# Side-chain swaps in a minibinder against a DUF4387 protein

The target is a DUF4387 domain-containing protein from Pseudomonadota.

Target sequence: MTTVPLSSLATVIRSKNAGPFLLTFDVMFEDAAHFDTVWESGRFTKPAMAELFGVEENAITSIFAVPRGQAIKVTMRRQLPQGKLGESDMYGCQQHAPLLDLAIPLRVA

Starting binder sequence: SDEYADLSGDDQALLALMRRLHEEREGNNGLDSFLMFVFLFLKRNAGLSPEEKLKRLLAISEEYIAASRAAARQ

Folding the sequences together gives this model.
């Protein structure tokens, strides 16, 4: 099974604060086939996202797709390192790094 | 990259309209994500008329906003 990184299929991968306690990750696609491949991959489930981010499964509060808009939205509780200053990323926009290299299986490759 | 710069004048006007509609209903909640969603829709549907683009945008934006609201409630 050949895999490719999510960043090679998605046009947008972004993270953003959703209020003080939540982060959102937006994954958006120009190509409908890329969206279908990623959404059907089994990589966008609460267990898989929790493993990817190194968090408890209940920290992944929701995963939604809008297929007609070729978009996926993942929401996660903010995780602040114990003993760290905990404020270097005020926008939460650097939290999406684990998604960039997420391995996505290609069915027909 | 600055993806907004590639939009036609009509598409930039549609993006501005959708921004205003979102701001009236949701304020700044999820605005950046919503505008990126609209931008990508406009890019992949460049061949549609402005009227057809607006019709589809209004429909799928409701789905996107509903998902964003559900995410915020959880």
């Amino acid at each position: 099974m050949t895999t490719v990184p999510l960043s090679s299929l998605a046009t947008v991968i972004r993270s953003k604060n959703a209020g003080p306690f939540l982060l959102t990750f937006d994954v958006m696609f120009e190509d409908a086939a890329h969206f279908d491949t990623v959404w059907e991959s089994g990589r966008f489930t609460k267990p898989a996202m929790a493993e990817l981010f190194g968090v408890e499964e209940n920290a992944i509060t929701s995963i939604f797709a809008v297929p007609r808009g070729q978009a996926i939205k993942v929401t996660m509780r903010r995780q602040l390192p114990q003993g760290k200053l905990g404020e270097s990323d005020m926008y939460g926009c650097q939290q999406h790094a684990p998604l960039l290299d997420l391995a996505i299986p290609l069915r027909v490759a | 990259s600055d993806e907004y710069a590639d939009l036609s004048g009509d598409d930039q006007a549609l993006l501005a309209l959708m921004r205003r509609l979102h701001e009236e209903r949701e304020g700044n909640n999820g605005l950046d994500s919503f505008l990126m969603f609209v931008f990508l829709f406009l890019k992949r549907n460049a061949g549609l008329s402005p009227e057809e683009k607006l019709k589809r945008l209004l429909a799928i934006s409701e789905e996107y906003i509903a998902a964003s609201r559900a995410a915020a409630r959880q």

All structures and binding outcomes described here are computer predictions, not measurements.

1. The first candidate has phenylalanine in place of Tyr64, on helix 4 of the binder. The modelled interface improves greatly over the starting design. The tyrosine hydrogen-bonds to target Asp26 and Lys73 and lies against Met28, Ala71 and Lys73. Without the hydroxyl, the binder shifts and the ring settles against the target's own Phe64, Val66 and Lys73. A purely nonpolar ring seems to suit these strand residues well enough to outweigh the lost hydrogen bonds. This candidate becomes the reference, the design on which further swaps are made and judged.

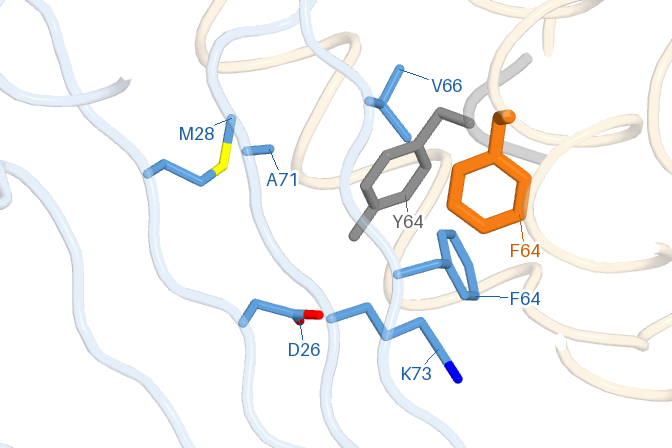
Phenylalanine (orange) in place of binder Tyr64 (gray), with target Asp26, Met28, Phe64, Val66, Ala71 and Lys73 in blue. In every panel, a dashed line is a polar contact in that particular model; the text follows the consensus of the predictions, so the two can differ.

2. Methionine in place of Leu40, on binder helix 3, is predicted to be highly advantageous. Both side chains rest on target Val12 and Met28, and the only addition is a contact between binder Arg44 and target Gln70. The unbranched, flexible methionine may follow this nonpolar surface more closely, though the contacts alone do not explain so large a gain. The swap is carried forward in the new reference.

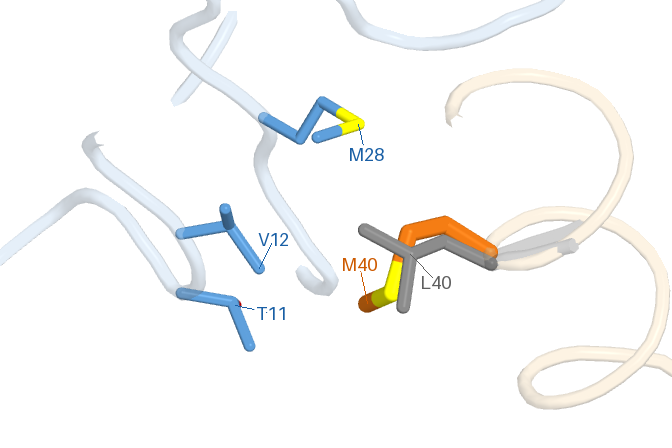
Methionine in place of binder Leu40, beside target Thr11, Val12 and Met28.

3. With tyrosine back in place of binder Phe64, the modelled interface deteriorates sharply. The phenylalanine sits against target Phe64, Val66 and Lys73, whereas the tyrosine only grazes the last two and does not recover its original hydrogen bonds. Helix 3 also loses contacts with target Arg14 and Asp26, although binder Glu3 gains a salt bridge to Arg14. The hydroxyl apparently keeps the ring from seating, and the reference retains phenylalanine.

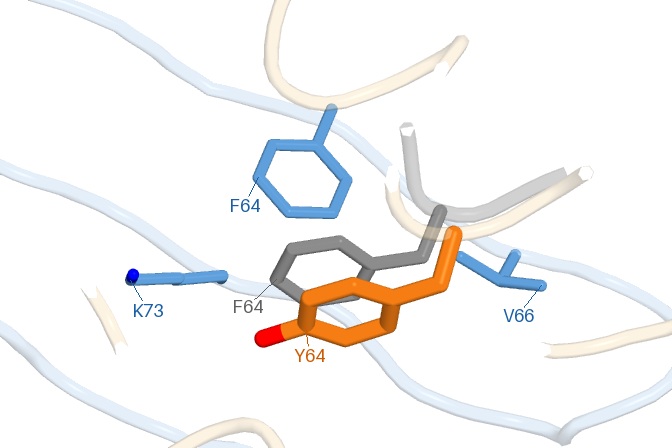
Tyrosine in place of binder Phe64, with target Phe64, Val66 and Lys73.

4. Valine in place of Ile60, on binder helix 4, is predicted to be damaging. Isoleucine spans Arg68 and Gly69 in a helical stretch of the target, but valine, one carbon smaller, reaches only Arg68. Contacts along helix 3 are rearranged too, and the backbone hydrogen bond between binder Asp32 and target Arg14 disappears. The extra carbon probably helps fill the space over Gly69. Ile60 stays.

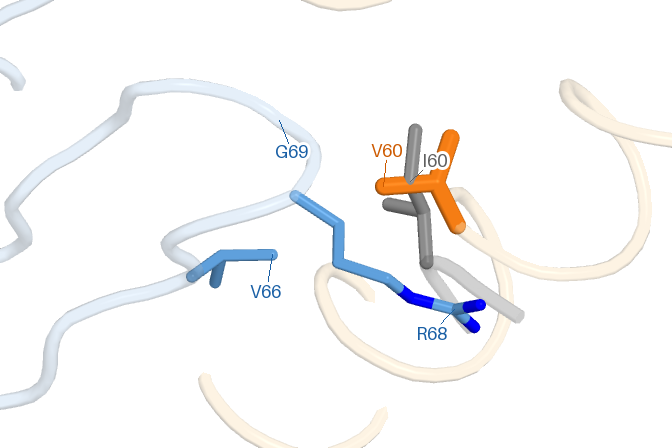
Valine in place of binder Ile60, near target Val66, Arg68 and Gly69.

5. This candidate carries tryptophan in place of Ser33, on binder helix 3, and the modelled interface deteriorates severely. Serine hydrogen-bonds to target Asp26 and touches Lys73. The indole spreads over target Asp26, Met28, Val66, Ala71 and Lys73, but the hydrogen bond is gone, the binder moves, and its Phe37 parts from Asp26 and Met28. A bulky residue here seems to win its own contacts at the expense of its neighbours'. The reference is unchanged.

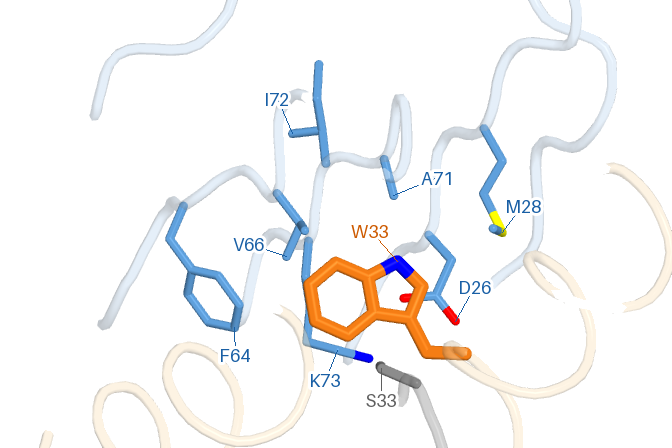
Tryptophan in place of binder Ser33, among target residues including Asp26, Met28, Val66, Ala71 and Lys73.

6. Tryptophan in place of binder Phe64 is predicted to be very damaging. Both rings meet the same target residues, Phe64, Val66 and Lys73, so the contacts offer no explanation. The larger indole, with its polar NH, may fit less comfortably on a patch that suits a plain phenyl ring. Phenylalanine is retained.

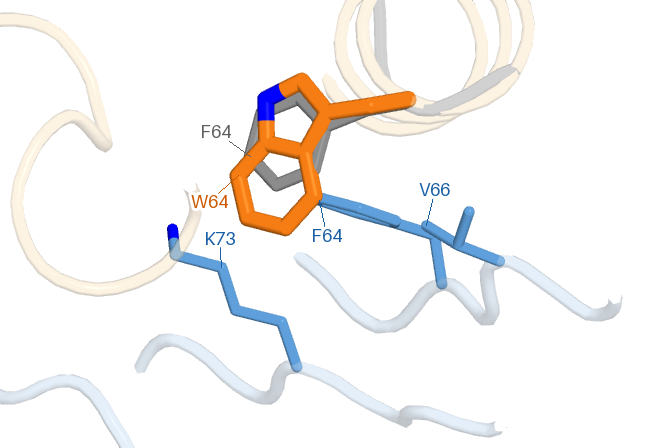
Tryptophan in place of binder Phe64, shown with target Phe64, Val66 and Lys73.

7. With lysine in place of binder Ser33, the modelled interface deteriorates greatly. No reliable placement of the binder emerges, so the lysine's contacts cannot be compared with the serine's hydrogen bond to target Asp26. Lysine could in principle pair with that aspartate, but it may be too long for the site, and it would bring positive charge near target Lys73. The swap is set aside.

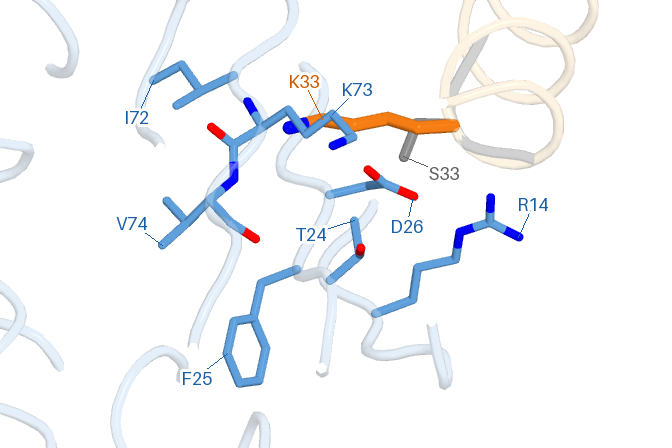
Lysine in place of binder Ser33, laid onto the reference pose near target residues including Arg14, Asp26 and Lys73.

8. Glutamate in place of Met36, on binder helix 3, is predicted to be strongly damaging. Methionine lies across target Val12, Arg14 and Met28. Glutamate keeps the latter two and forms a salt bridge with Arg14, but it leaves Val12, and binder Asp32 loses its backbone hydrogen bond with Arg14. The new ion pair may not repay the cost of stripping water from a carboxylate beside target Met28. The reference keeps Met36.

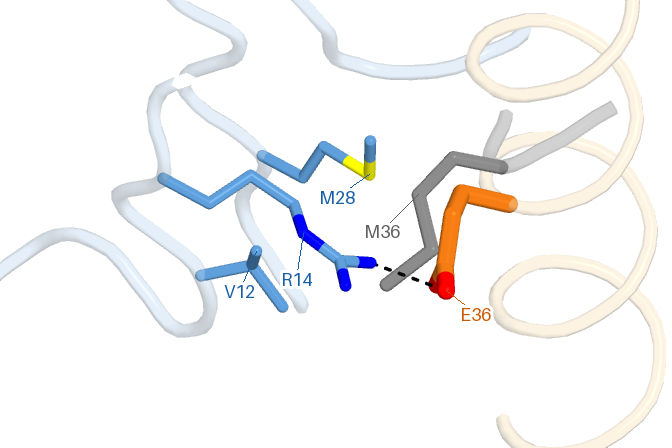
Glutamate in place of binder Met36, with target Val12, Arg14 and Met28.

9. Alanine in place of Glu24, on binder helix 2, leaves the modelled interface essentially unchanged. Neither residue makes a lasting contact with the target, which is presumably why removing the charge and most of the side chain matters so little. The swap is not carried forward.

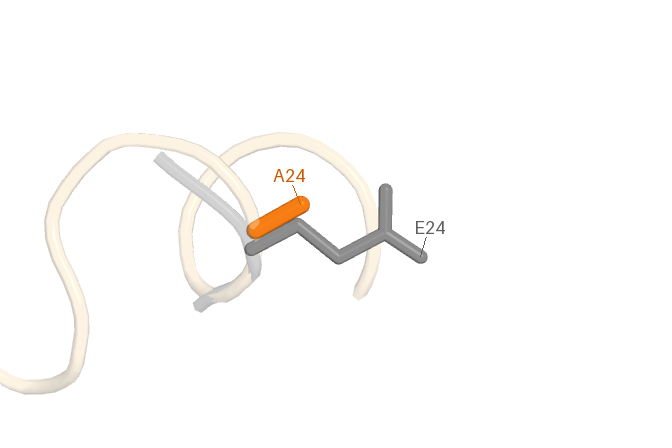
Alanine in place of binder Glu24, with no target residue near enough to be drawn.

10. The next candidate has leucine in place of the binder's Ala71, on helix 4, and the modelled interface deteriorates markedly. Alanine touches only target Phe64, while leucine extends along the same strand to Ser62 and Ile63. Elsewhere, binder Glu3 gains a salt bridge to target Arg14, and binder Arg44 a hydrogen bond to the backbone of Phe29. These gains do not account for the result; perhaps a small side chain lets the helix lie closer to the strand. Alanine stays.

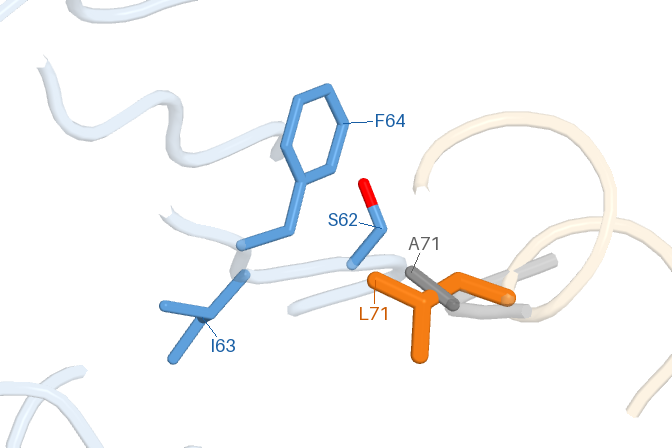
Leucine in place of binder Ala71, alongside target Ser62, Ile63 and Phe64.

11. Threonine in place of binder Ser33 is predicted to be damaging. It preserves both the hydrogen bond to target Asp26 and the contact with Lys73, and it also rests against Asp26, but binder Phe64 loses touch with Lys73. The penalty is smaller than for tryptophan or lysine, which suggests a site that favors a hydroxyl and has little room for even one extra methyl group. Serine remains in the reference.

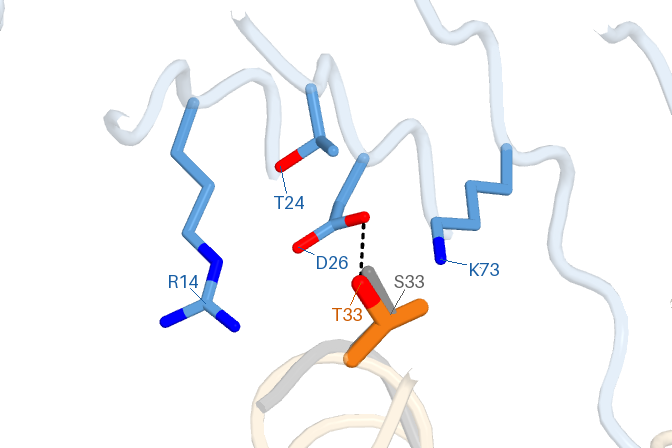
Threonine in place of binder Ser33, with target Arg14, Thr24, Asp26 and Lys73.

12. With isoleucine in place of Phe37, on binder helix 3, the modelled interface improves. Both residues contact target Met28, Val66 and Ala71, but isoleucine exchanges the ring's contact with Asp26 for one with Gly69. Nearby, binder Met40 leaves target Met28 and picks up Thr11. A compact aliphatic group plausibly covers the nonpolar patch without crowding the aspartate that binder Ser33 engages. This candidate becomes the reference.

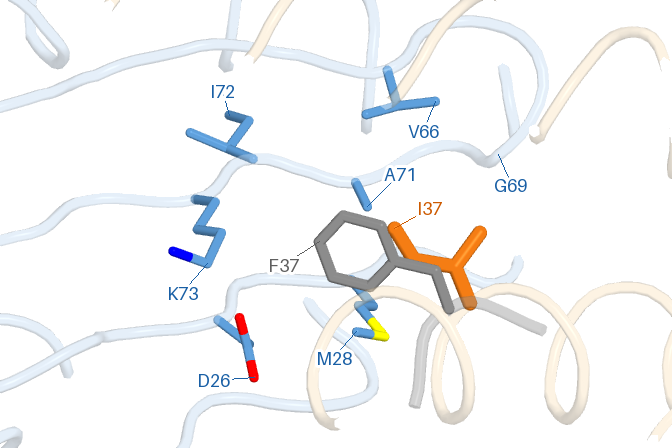
Isoleucine in place of binder Phe37, among target residues including Asp26, Met28, Val66, Gly69 and Ala71.

13. Alanine in place of binder Met36 is predicted to be tolerated, with no clear gain or loss. Methionine in the current reference touches target Arg14 and Met28, and alanine keeps only Met28. Binder Met40 regains contact with Met28 as Ile37 loses it. The long side chain at position 36 thus appears dispensable, perhaps because its neighbours cover much the same surface. The reference stays as it is.

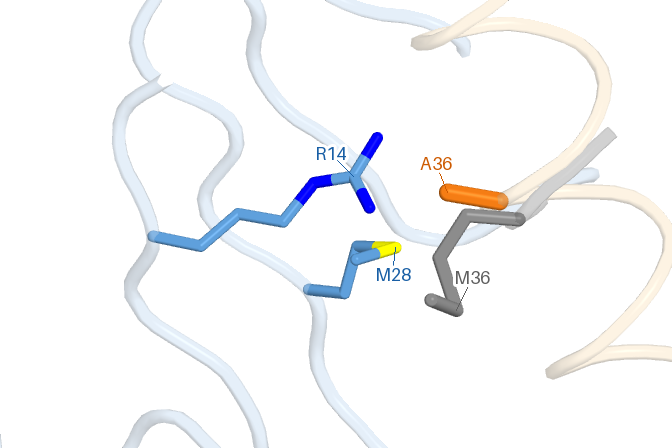
Alanine in place of binder Met36, next to target Arg14 and Met28.

14. With aspartate in place of Glu63, on binder helix 4, the modelled interface holds about level. Glutamate lies along target Val66, Pro67 and Arg68, hydrogen-bonds to the Arg68 backbone and forms a salt bridge with its side chain. The shorter aspartate keeps only the salt bridge, which suggests that the other contacts add little and that any benefit comes mainly from the charge. Glu63 is retained.

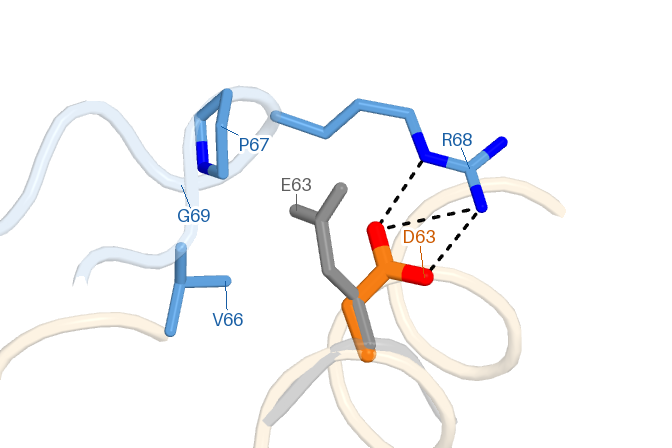
Aspartate in place of binder Glu63, with target Val66, Pro67, Arg68 and Gly69.

15. Lysine in place of binder Phe64 is predicted to be severely damaging. The binder's position on the target becomes too uncertain for new contacts to be described. The swap removes the ring that lies against target Phe64, Val66 and Lys73, and a positive charge is probably ill suited to two nonpolar residues and another lysine. The reference keeps its phenylalanine.

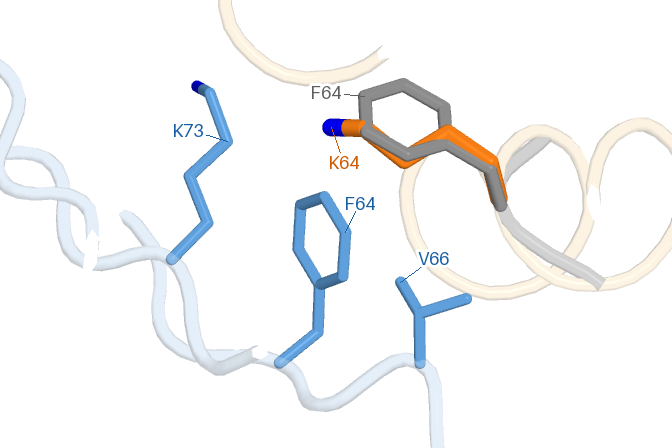
Lysine in place of binder Phe64, superimposed on the reference pose with target Phe64, Val66 and Lys73.

16. Lysine in place of binder Met36 is predicted to be tolerated, faring about the same as the reference. It maintains the contacts with target Arg14 and Met28 and adds Val12, while binder Met40 loses Thr11. Its charge comes close to that of Arg14, yet its hydrocarbon stem may stand in for methionine while the tip stays in water. Simple charge pairing would favor glutamate here, the opposite of what is computed, although glutamate is tested only alongside binder Phe37. Met36 stays.

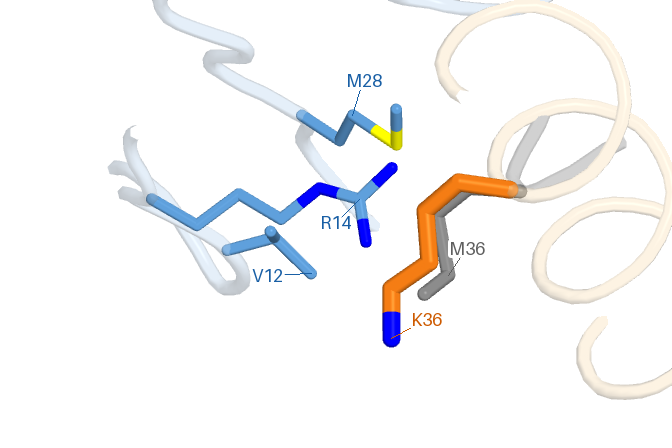
Lysine in place of binder Met36, beside target Val12, Arg14 and Met28.

17. Threonine in place of Ser8, in a binder loop, makes no appreciable difference to the modelled interface. Neither side chain engages the target consistently. Binder Asp32 gains a packing contact with target Lys16, to no evident effect, and the swap is not adopted.

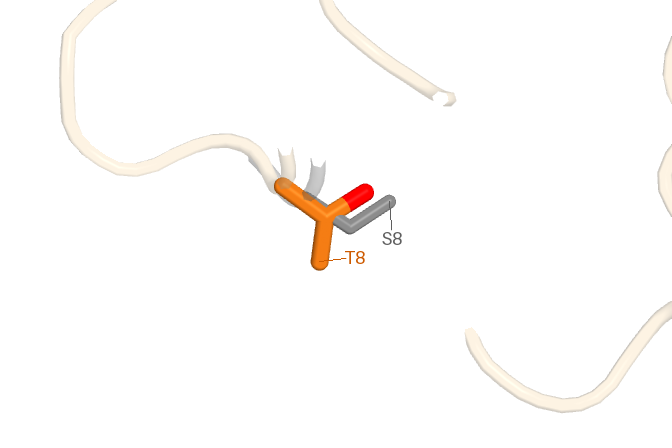
Threonine in place of binder Ser8, too far from the target for any of its residues to be shown.

The best design overall is candidate 12, which combines Ile37, Met40 and Phe64. Its interface is modelled with confidence and is predicted to be far better than that of the starting design.

Final binder sequence: SDEYADLSGDDQALLALMRRLHEEREGNNGLDSFLMIVFMFLKRNAGLSPEEKLKRLLAISEEFIAASRAAARQ

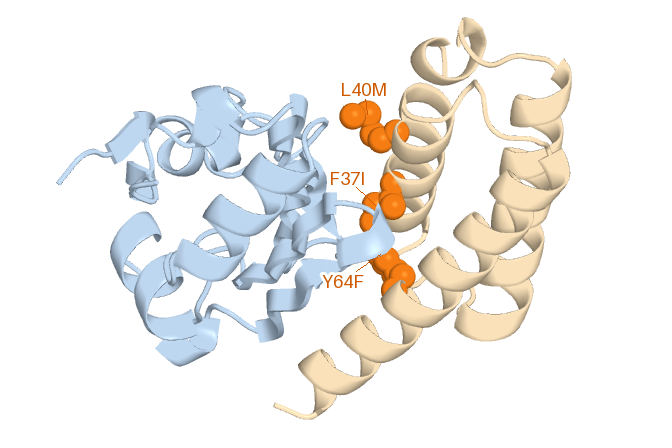
The whole final complex, with the target in pale blue, the binder in pale orange and the side chains that differ from the start as orange spheres.

The predictions favor a binder that lays closely fitted nonpolar side chains from helices 3 and 4 across the target's strands. Position 64 prefers phenylalanine, against target Phe64, Val66 and Lys73. Methionine is favored over leucine at 40, by target Val12; isoleucine over phenylalanine at 37, by Met28 and Val66; and isoleucine over valine at 60, by Arg68 and Gly69. Two positions do best with small residues: serine at 33, hydrogen-bonded to target Asp26, and alanine at 71, against target Phe64.

Polar contacts border this core. Either acidic residue serves at binder position 63, opposite target Arg68. Binder Asp32 pairs with target Lys16, and binder Arg44 bonds to the backbone of target Phe29, though neither position is varied. Binder position 36 accepts methionine, alanine or lysine, and the swaps at 8 and 24, away from the target, have little effect.

The predictions argue against tyrosine, tryptophan or lysine at binder position 64, added bulk at 33 or 71, and glutamate at 36. On this target they tend to favor a side chain of the right size and polarity over one that simply touches more residues or adds a salt bridge.